The target was an ester cyclase from an unclassified Paenibacillus, possibly a single domain of it: MQKEPMIGPSGYLSIIHMMRSGFSDIQWTVKELVAEGDLIAAHFVMKGTQDGEFLGFPPTSKKIEVKAMNFYRISNGQIIEEYGQPDMLGLLQQIGAIPKA

The starting binder was a 124-residue nanobody: QVQLVESGGGLVQAGGSLTLSCVASGRTDSIILVGWFRQAPGKEREFVAAIIWSGGSTNYADSVKGRFTISRDDAKNTVYLQMNSLKPEETAVYYCAAVPDGWRGGSGSFWAYWGQGTQVTVSS

Co-folded model of the target and the binder:
Amino acid sequence: MQKEPMIGPSGYLSIIHMMRSGFSDIQWTVKELVAEGDLIAAHFVMKGTQDGEFLGFPPTSKKIEVKAMNFYRISNGQIIEEYGQPDMLGLLQQIGAIPKA
Amino acid sequence: QVQLVESGGGLVQAGGSLTLSCVASGRTDSIILVGWFRQAPGKEREFVAAIIWSGGSTNYADSVKGRFTISRDDAKNTVYLQMNSLKPEETAVYYCAAVPDGWRGGSGSFWAYWGQGTQVTVSS
Repeated sequence: MQKEPMIGPSGYLSIIHMMRSGFSDIQWTVKELVAEGDLIAAHFVMKGTQDGEFLGFPPTSKKIEVKAMNFYRISNGQIIEEYGQPDMLGLLQQIGAIPKA
Repeated sequence: QVQLVESGGGLVQAGGSLTLSCVASGRTDSIILVGWFRQAPGKEREFVAAIIWSGGSTNYADSVKGRFTISRDDAKNTVYLQMNSLKPEETAVYYCAAVPDGWRGGSGSFWAYWGQGTQVTVSS
């Protein structure tokens, strides 16, 4: 049983580490960034090649290009909250784990 | 919210079989992927098998390929793990977990929902 994730930079870094473990060449390109008060909203694209295991699926050497939208709440220069909506269905389709309709 | 409940664990002799069940409830329409993990005492949790919730692709850890089968009954919102030819080293607590569409920050993993686990003990 996995413990409750920590809030803040450690939780955010864990997600980055998961992506890099499956896609060691992964690159994040920010498309739009909006800030209001303590909230940051980001639209970005992730590109990489699956050279490692990801979500239990073995490496496929396939390339991905996946959009994501994240919200971050900042306190004292640290991310204290993050909500993300990556196109996980698209990612799984691009590595061949889900057939296209 | 999604809740996952495992069942079907127990004591079995080496070479025997067990079927585990994982019943999903709540916002099950938000689930993309369901997987089985196991954790033996003093070991790190390890991936066993996964299935796409909407049906189709499955995947297995190398150590269980050919002996374990993951499947889903759409009508019952249930994922099964059929374990055949069990070995003593497969004694562990088995967990099901789900990847939802979207995630909340601070989770540290795309596997956002976990069951409480079911004990499998394989005697020699």

The site combined a target strand (Glu82 to Pro86), hydrophobic helix residues (Ile15, Met18, Met19, Met88) and loops around Phe57 and Ala97. The binder's CDR3 ran along the strand and set Phe110 against the helices, while CDR1 and CDR2 met the loops. Numbering is sequential along each chain and follows no antibody scheme. All structures and binding outcomes here were predicted by computer, and none was measured.

The first design made the CDR3 swap G105P, at a glycine that shared a backbone hydrogen bond with target Glu82. Computed binding went down, and the binder could not be placed reliably. Proline lacks an amide hydrogen and restricts the backbone, either of which could disrupt that pairing.

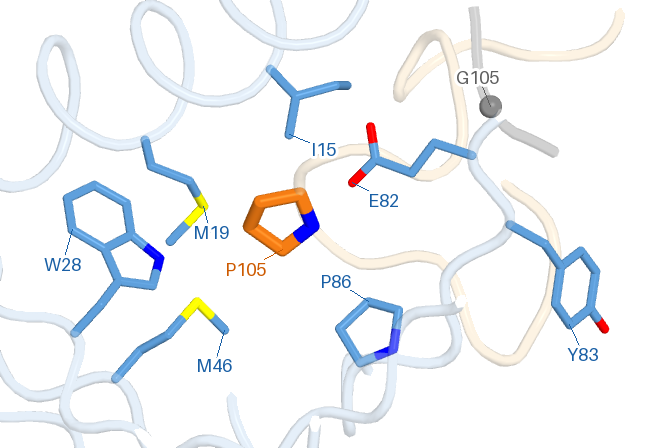
G105P is overlaid on the earlier pose, with the old residue gray, the new one orange and target residues, including Glu82 and Tyr83, blue. Only one of the repeated predictions is pictured each time, with dashes for its possible hydrogen bonds; the text follows the consensus of the predictions, so the two can differ.

G105D replaced the same partner of target Glu82 with aspartate. This design came out behind in the prediction, with no dependable pose. Repulsion between the acids is plausible, although both swaps may simply reflect a need for glycine's small size and flexibility.

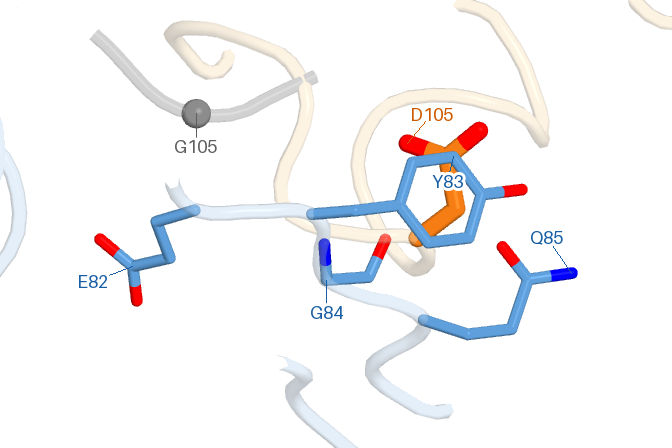
G105D is overlaid on the earlier pose beside target Glu82 to Gln85.

V99P and R104K together changed a CDR3 valine that grazed target Leu55 and an arginine that lay against target Tyr83. The pair was predicted to bind more weakly. Its placement was uncertain, and neither swap could be singled out.

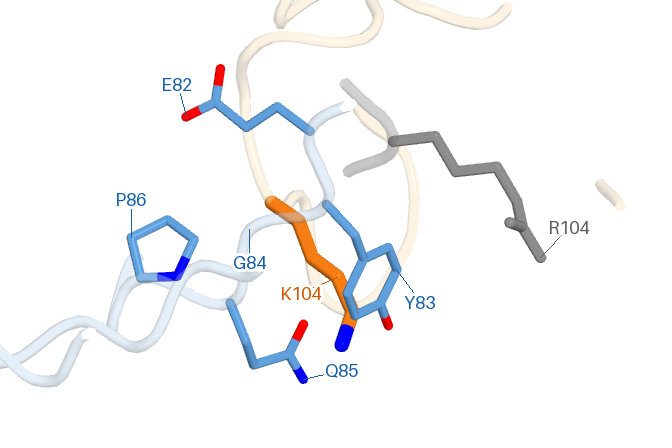
R104K is superimposed on the earlier pose near target Tyr83.

G106L enlarged a CDR3 residue that only brushed target Pro5 and Gly11. Computed binding stayed about level, so the starting design remained the incumbent. The leucine skimmed target Pro5, Met6, Ile79, Ile80 and Glu82, apparently too loosely to matter, while binder Ile52 picked up target Ala97.

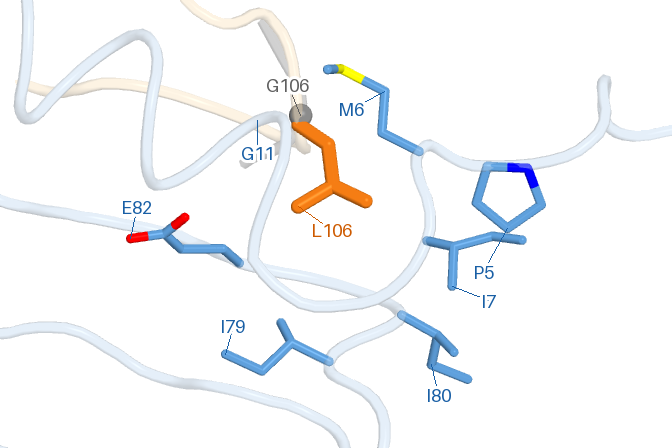
G106L is shown with target Pro5, Met6, Ile79 and Ile80.

The next design combined I52R, W103V and S107F. In CDR2, Ile52 had rested on target Ile98. In CDR3, Trp103 had contacted target Ile15, Glu82, Gly84 and Pro86 and paired with the Gly84 backbone, whereas Ser107 had no regular partner. The modelled interface deteriorated, leaving no clear pose. Removing the large ring or introducing a charge could each have contributed.

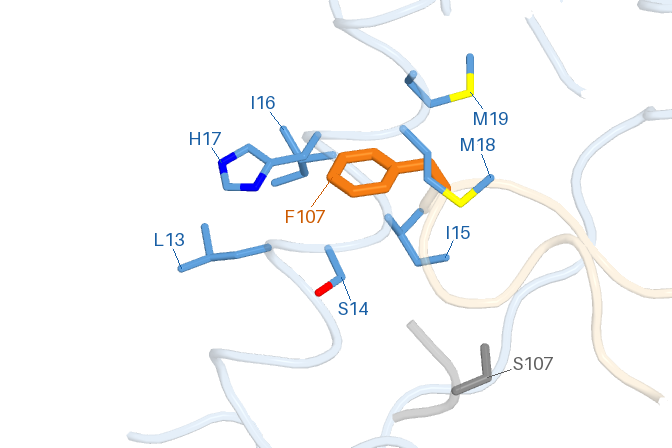
S107F is overlaid on the earlier pose beside target Leu13 to Met19.

N59F and W103H altered the same tryptophan and a CDR2 asparagine that hydrogen-bonded to the target Gly56 backbone and touched target Phe57 and Pro58. The modelled interaction got weaker. No trustworthy structure emerged to show whether the lost polar group or the smaller ring mattered.

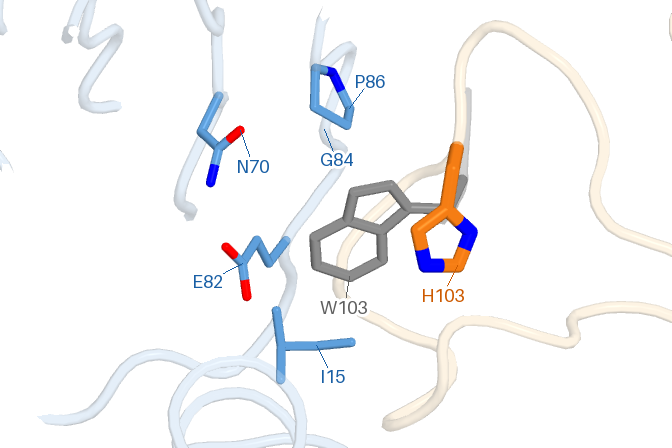
W103H is laid onto the earlier pose among target Ile15, Asn70, Glu82 and Pro86.

L33Y, R104F and S107L changed the CDR1 leucine lying on target Leu55 and Phe57, the arginine on target Tyr83 and the unengaged serine. Computed binding fell, and without a settled pose the cause remained open.

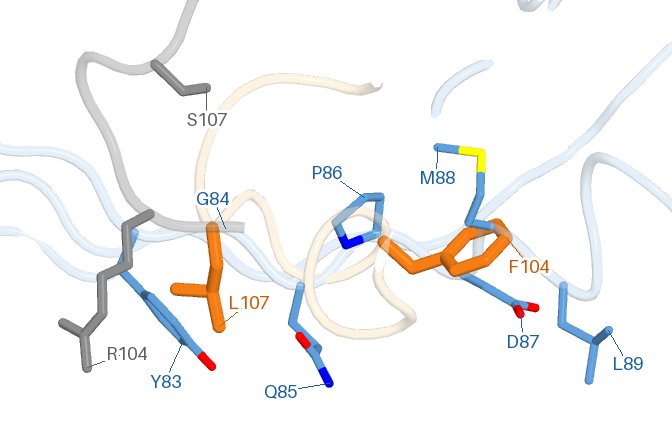
R104F and S107L are overlaid on the earlier pose along target Tyr83 to Leu89.

N59S shortened the asparagine bonded to target Gly56, and G102Y replaced a CDR3 glycine whose backbone bonded to target Gln85. The design came out ahead in the prediction and became the incumbent. Ser59 kept the bond and the contact with target Phe57, Tyr102 only grazed target Gly84 and Gln85, and binder Ile52 gained target Ala97. These contacts did not reveal which swap helped.

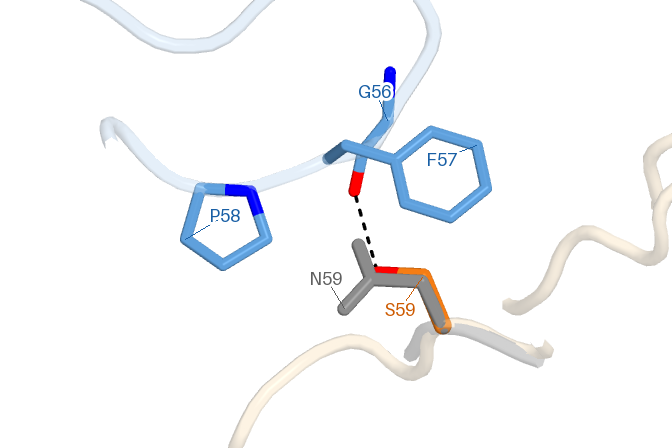
N59S is shown beside target Gly56, Phe57 and Pro58.

L33E, Y102R and G106R put charges in place of the leucine on target Leu55 and Phe57, the new tyrosine near target Gln85 and a glycine brushing target Met6. The modelled interface deteriorated sharply, and no reliable pose was found. Burying glutamate against hydrophobic side chains would be costly, although the arginines may have shared the blame.

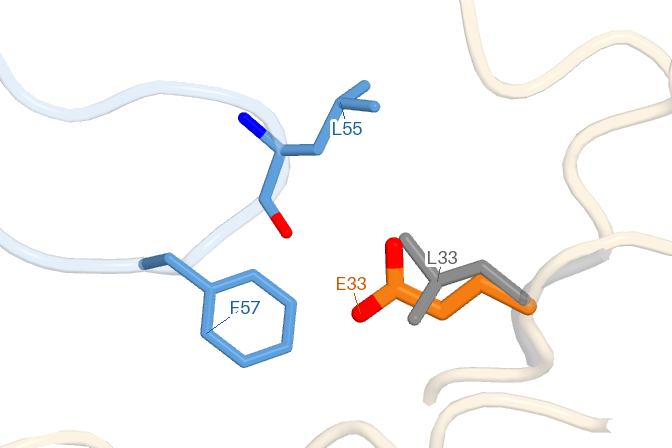
L33E is superimposed on the earlier pose beside target Leu55 and Phe57.

R104V exchanged the arginine on target Tyr83 for a short, branched residue. Predicted binding hardly moved, and the swap was not kept. Valine maintained that contact, and binder Trp103 added a hydrogen bond to target Glu82. The arginine's charge therefore seemed dispensable.

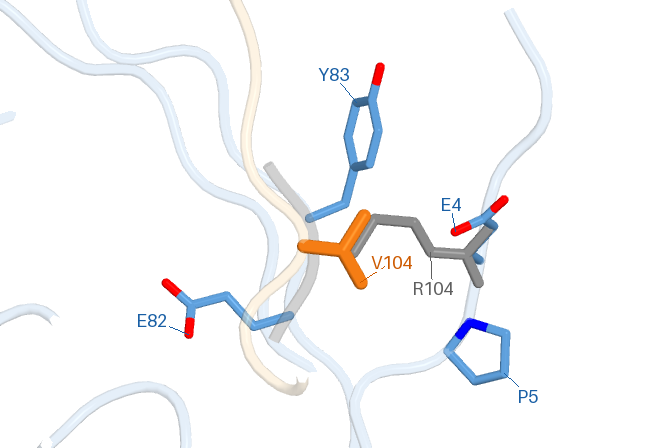
R104V is shown with target Glu82 and Tyr83.

L33V trimmed the CDR1 leucine that leaned on target Leu55 and Phe57. This design was predicted to bind more tightly and took over as incumbent. Val33 touched those residues and target Leu92 only lightly, but binder Ala50 now met target Phe57 and binder Val99 met target Leu55. The smaller side chain probably let its neighbours settle closer.

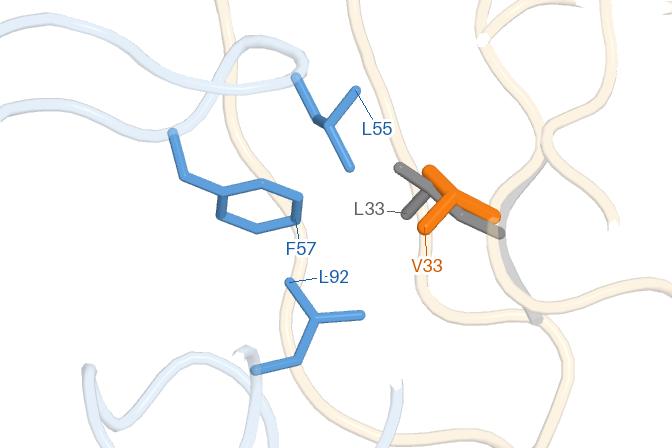
L33V is shown with target Leu55, Phe57 and Leu92.

G106P stiffened CDR3 at a glycine that by then had no lasting target contact. The modelled interaction was essentially unchanged, and the incumbent stood. Proline reached target Ile79 and Ile80, but that packing alone brought no evident benefit.

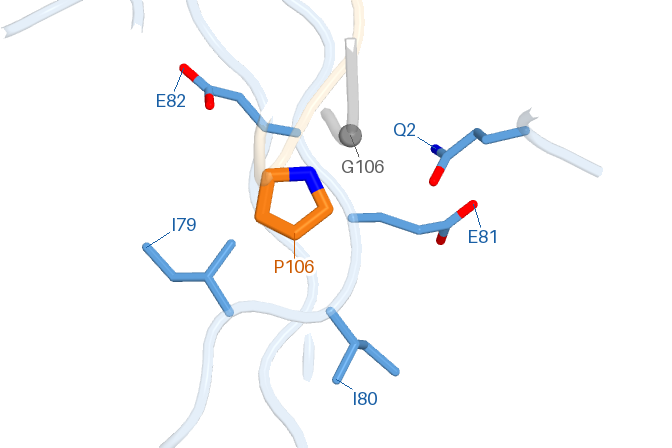
G106P is shown near target Ile79 and Ile80, with the old binder laid onto the new pose.

S107Y placed an aromatic ring at the neighbouring serine, which also lacked a partner. The design finished level in the prediction and was set aside. Tyr107 merely brushed target Met6, presumably burying little surface.

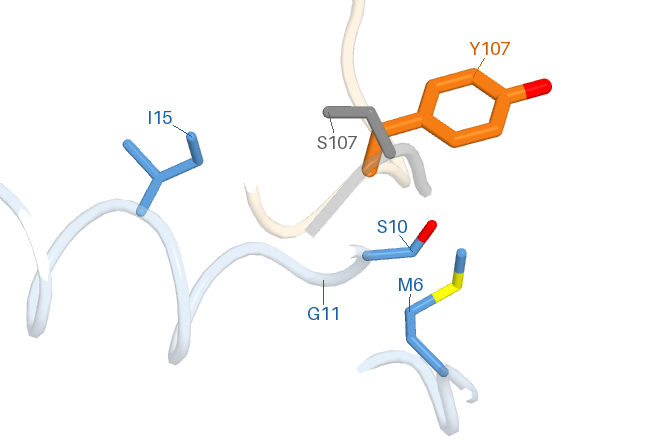
S107Y is shown with target Met6, Ser10, Gly11 and Ile15.

S57T added a methyl group to a CDR2 serine that sat against target Ala97 and hydrogen-bonded to its backbone. Computed binding held steady, so serine stayed. Threonine reproduced both interactions, suggesting that the methyl had little to add.

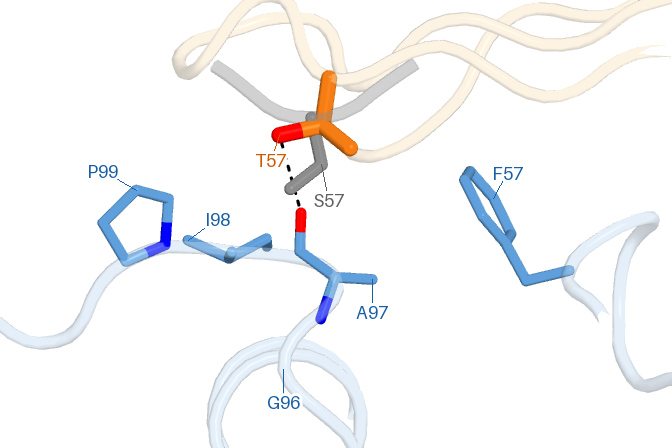
S57T is shown beside target Gly96 to Pro99.

W103Y was then combined with G106P and S107Y. In the incumbent, Trp103 lay against target Tyr12, Gly84 and Pro86, while the other two positions were unengaged. The modelled interface improved, and all three swaps were carried forward. Tyr103 kept the backbone bond to target Gly84, fitted against target Ile15, Glu82, Gly84 and Pro86, and hydrogen-bonded to target Asn70 and Glu82. Pro106 covered target Ile79 to Glu81, Tyr107 skimmed the target loop around Pro9, and binder Ile32 lost target Met88. Because the other swaps had been neutral singly, Tyr103's polar contacts were a likely contributor, but W103Y was never tested alone and the three may have cooperated.

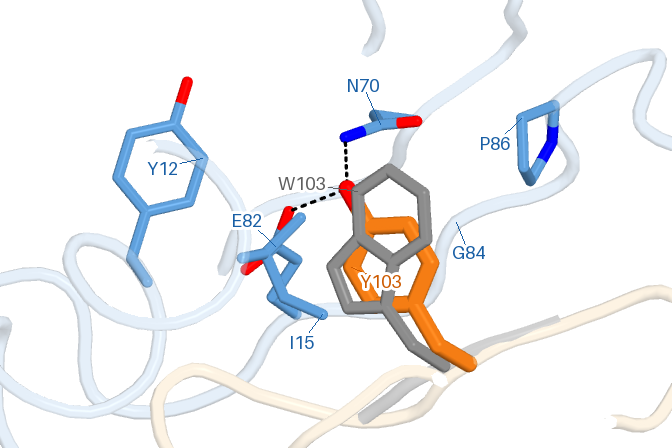
W103Y is shown among target Tyr12, Ile15, Asn70, Glu82, Gly84 and Pro86.

P106L replaced the proline lying across target Ile79, Ile80 and Glu81. The design was predicted to bind more weakly. Leu106 gave up that packing for a backbone hydrogen bond with target Met6, and binder Ile32 regained target Met88. In this background, proline's rigidity may have held CDR3 against the strand.

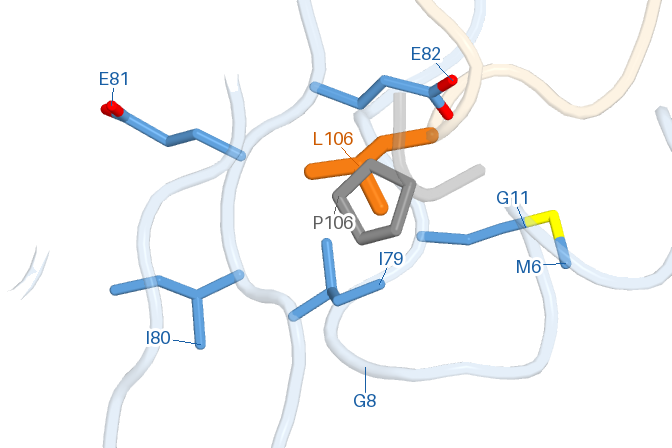
P106L is shown with target Met6 and Ile79 to Glu82.

G55A added a methyl group at a CDR2 glycine with no consistent target contact. Computed binding went up, making this the incumbent. Ala55 rested on target Ile98, a small hydrophobic contact that plausibly explained the gain. Elsewhere, binder Tyr107 settled onto target Pro9, while binder Ser57 lost its packing and backbone-to-backbone bond with target Ala97.

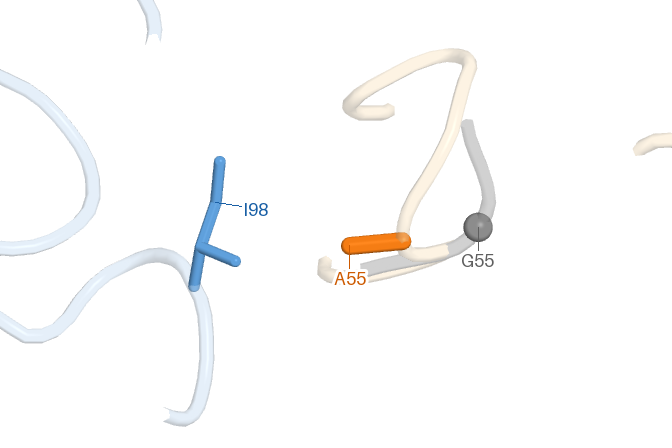
G55A is shown beside target Ile98.

I32L moved the branch point of a CDR1 side chain that now lay against target Leu89. The modelled interaction got much weaker, and isoleucine was retained. Leu32 contacted target Met88 instead, and binder Phe110 lost its own contact there. Leucine may have crowded the phenylalanine, although that only partly accounted for so large a drop.

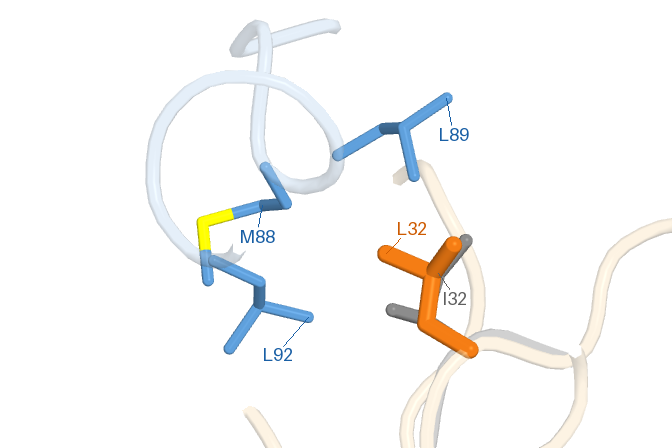
I32L is shown with target Met88, Leu89 and Leu92.

The best design carried L33V, G55A, N59S, G102Y, W103Y, G106P and S107Y, and came out far ahead of the start in the prediction, with a confidently modelled interface: QVQLVESGGGLVQAGGSLTLSCVASGRTDSIIVVGWFRQAPGKEREFVAAIIWSAGSTSYADSVKGRFTISRDDAKNTVYLQMNSLKPEETAVYYCAAVPDYYRGPYGSFWAYWGQGTQVTVSS

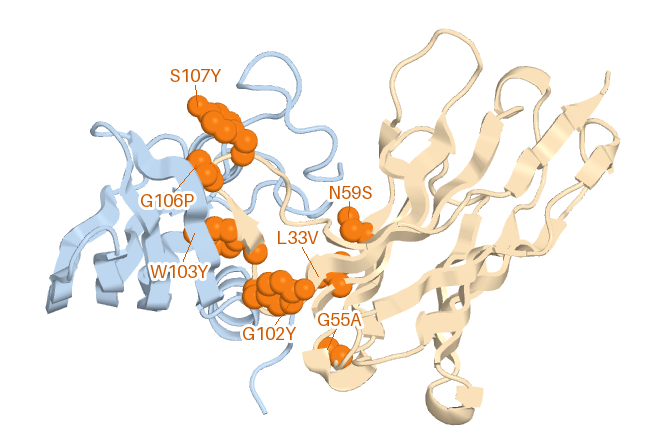
The final complex is shown with the target pale blue, the binder pale orange and side chains that differ from the start as orange spheres.

Overall, the predictions favored a CDR3 whose backbone paired with target Glu82 and Gly84, with glycine at binder position 105. They favored Tyr103, Pro106 and Tyr107 as a set, supplying hydrogen bonds to target Asn70 and Glu82 and packing around target Ile79 and Pro9. Binder position 104 accepted arginine or valine against target Tyr83. Binder Phe110, never varied, filled the hydrophobic patch of target Ile15, Met18, Met19, Phe54, Leu55 and Met88.

Against the target loops, the predictions favored compact binder residues: valine at 33, alanine at 55 and serine at 59, the last tested only with Tyr102. Binder Ile52 supplied hydrophobic packing there, and serine or threonine served at 57. The binder residues to avoid, by computed binding, were proline or aspartate at 105, leucine at 32 and leucine in place of Pro106. Charges at 33 or 52 and valine or histidine at 103 also looked unfavorable, although they appeared only alongside other swaps.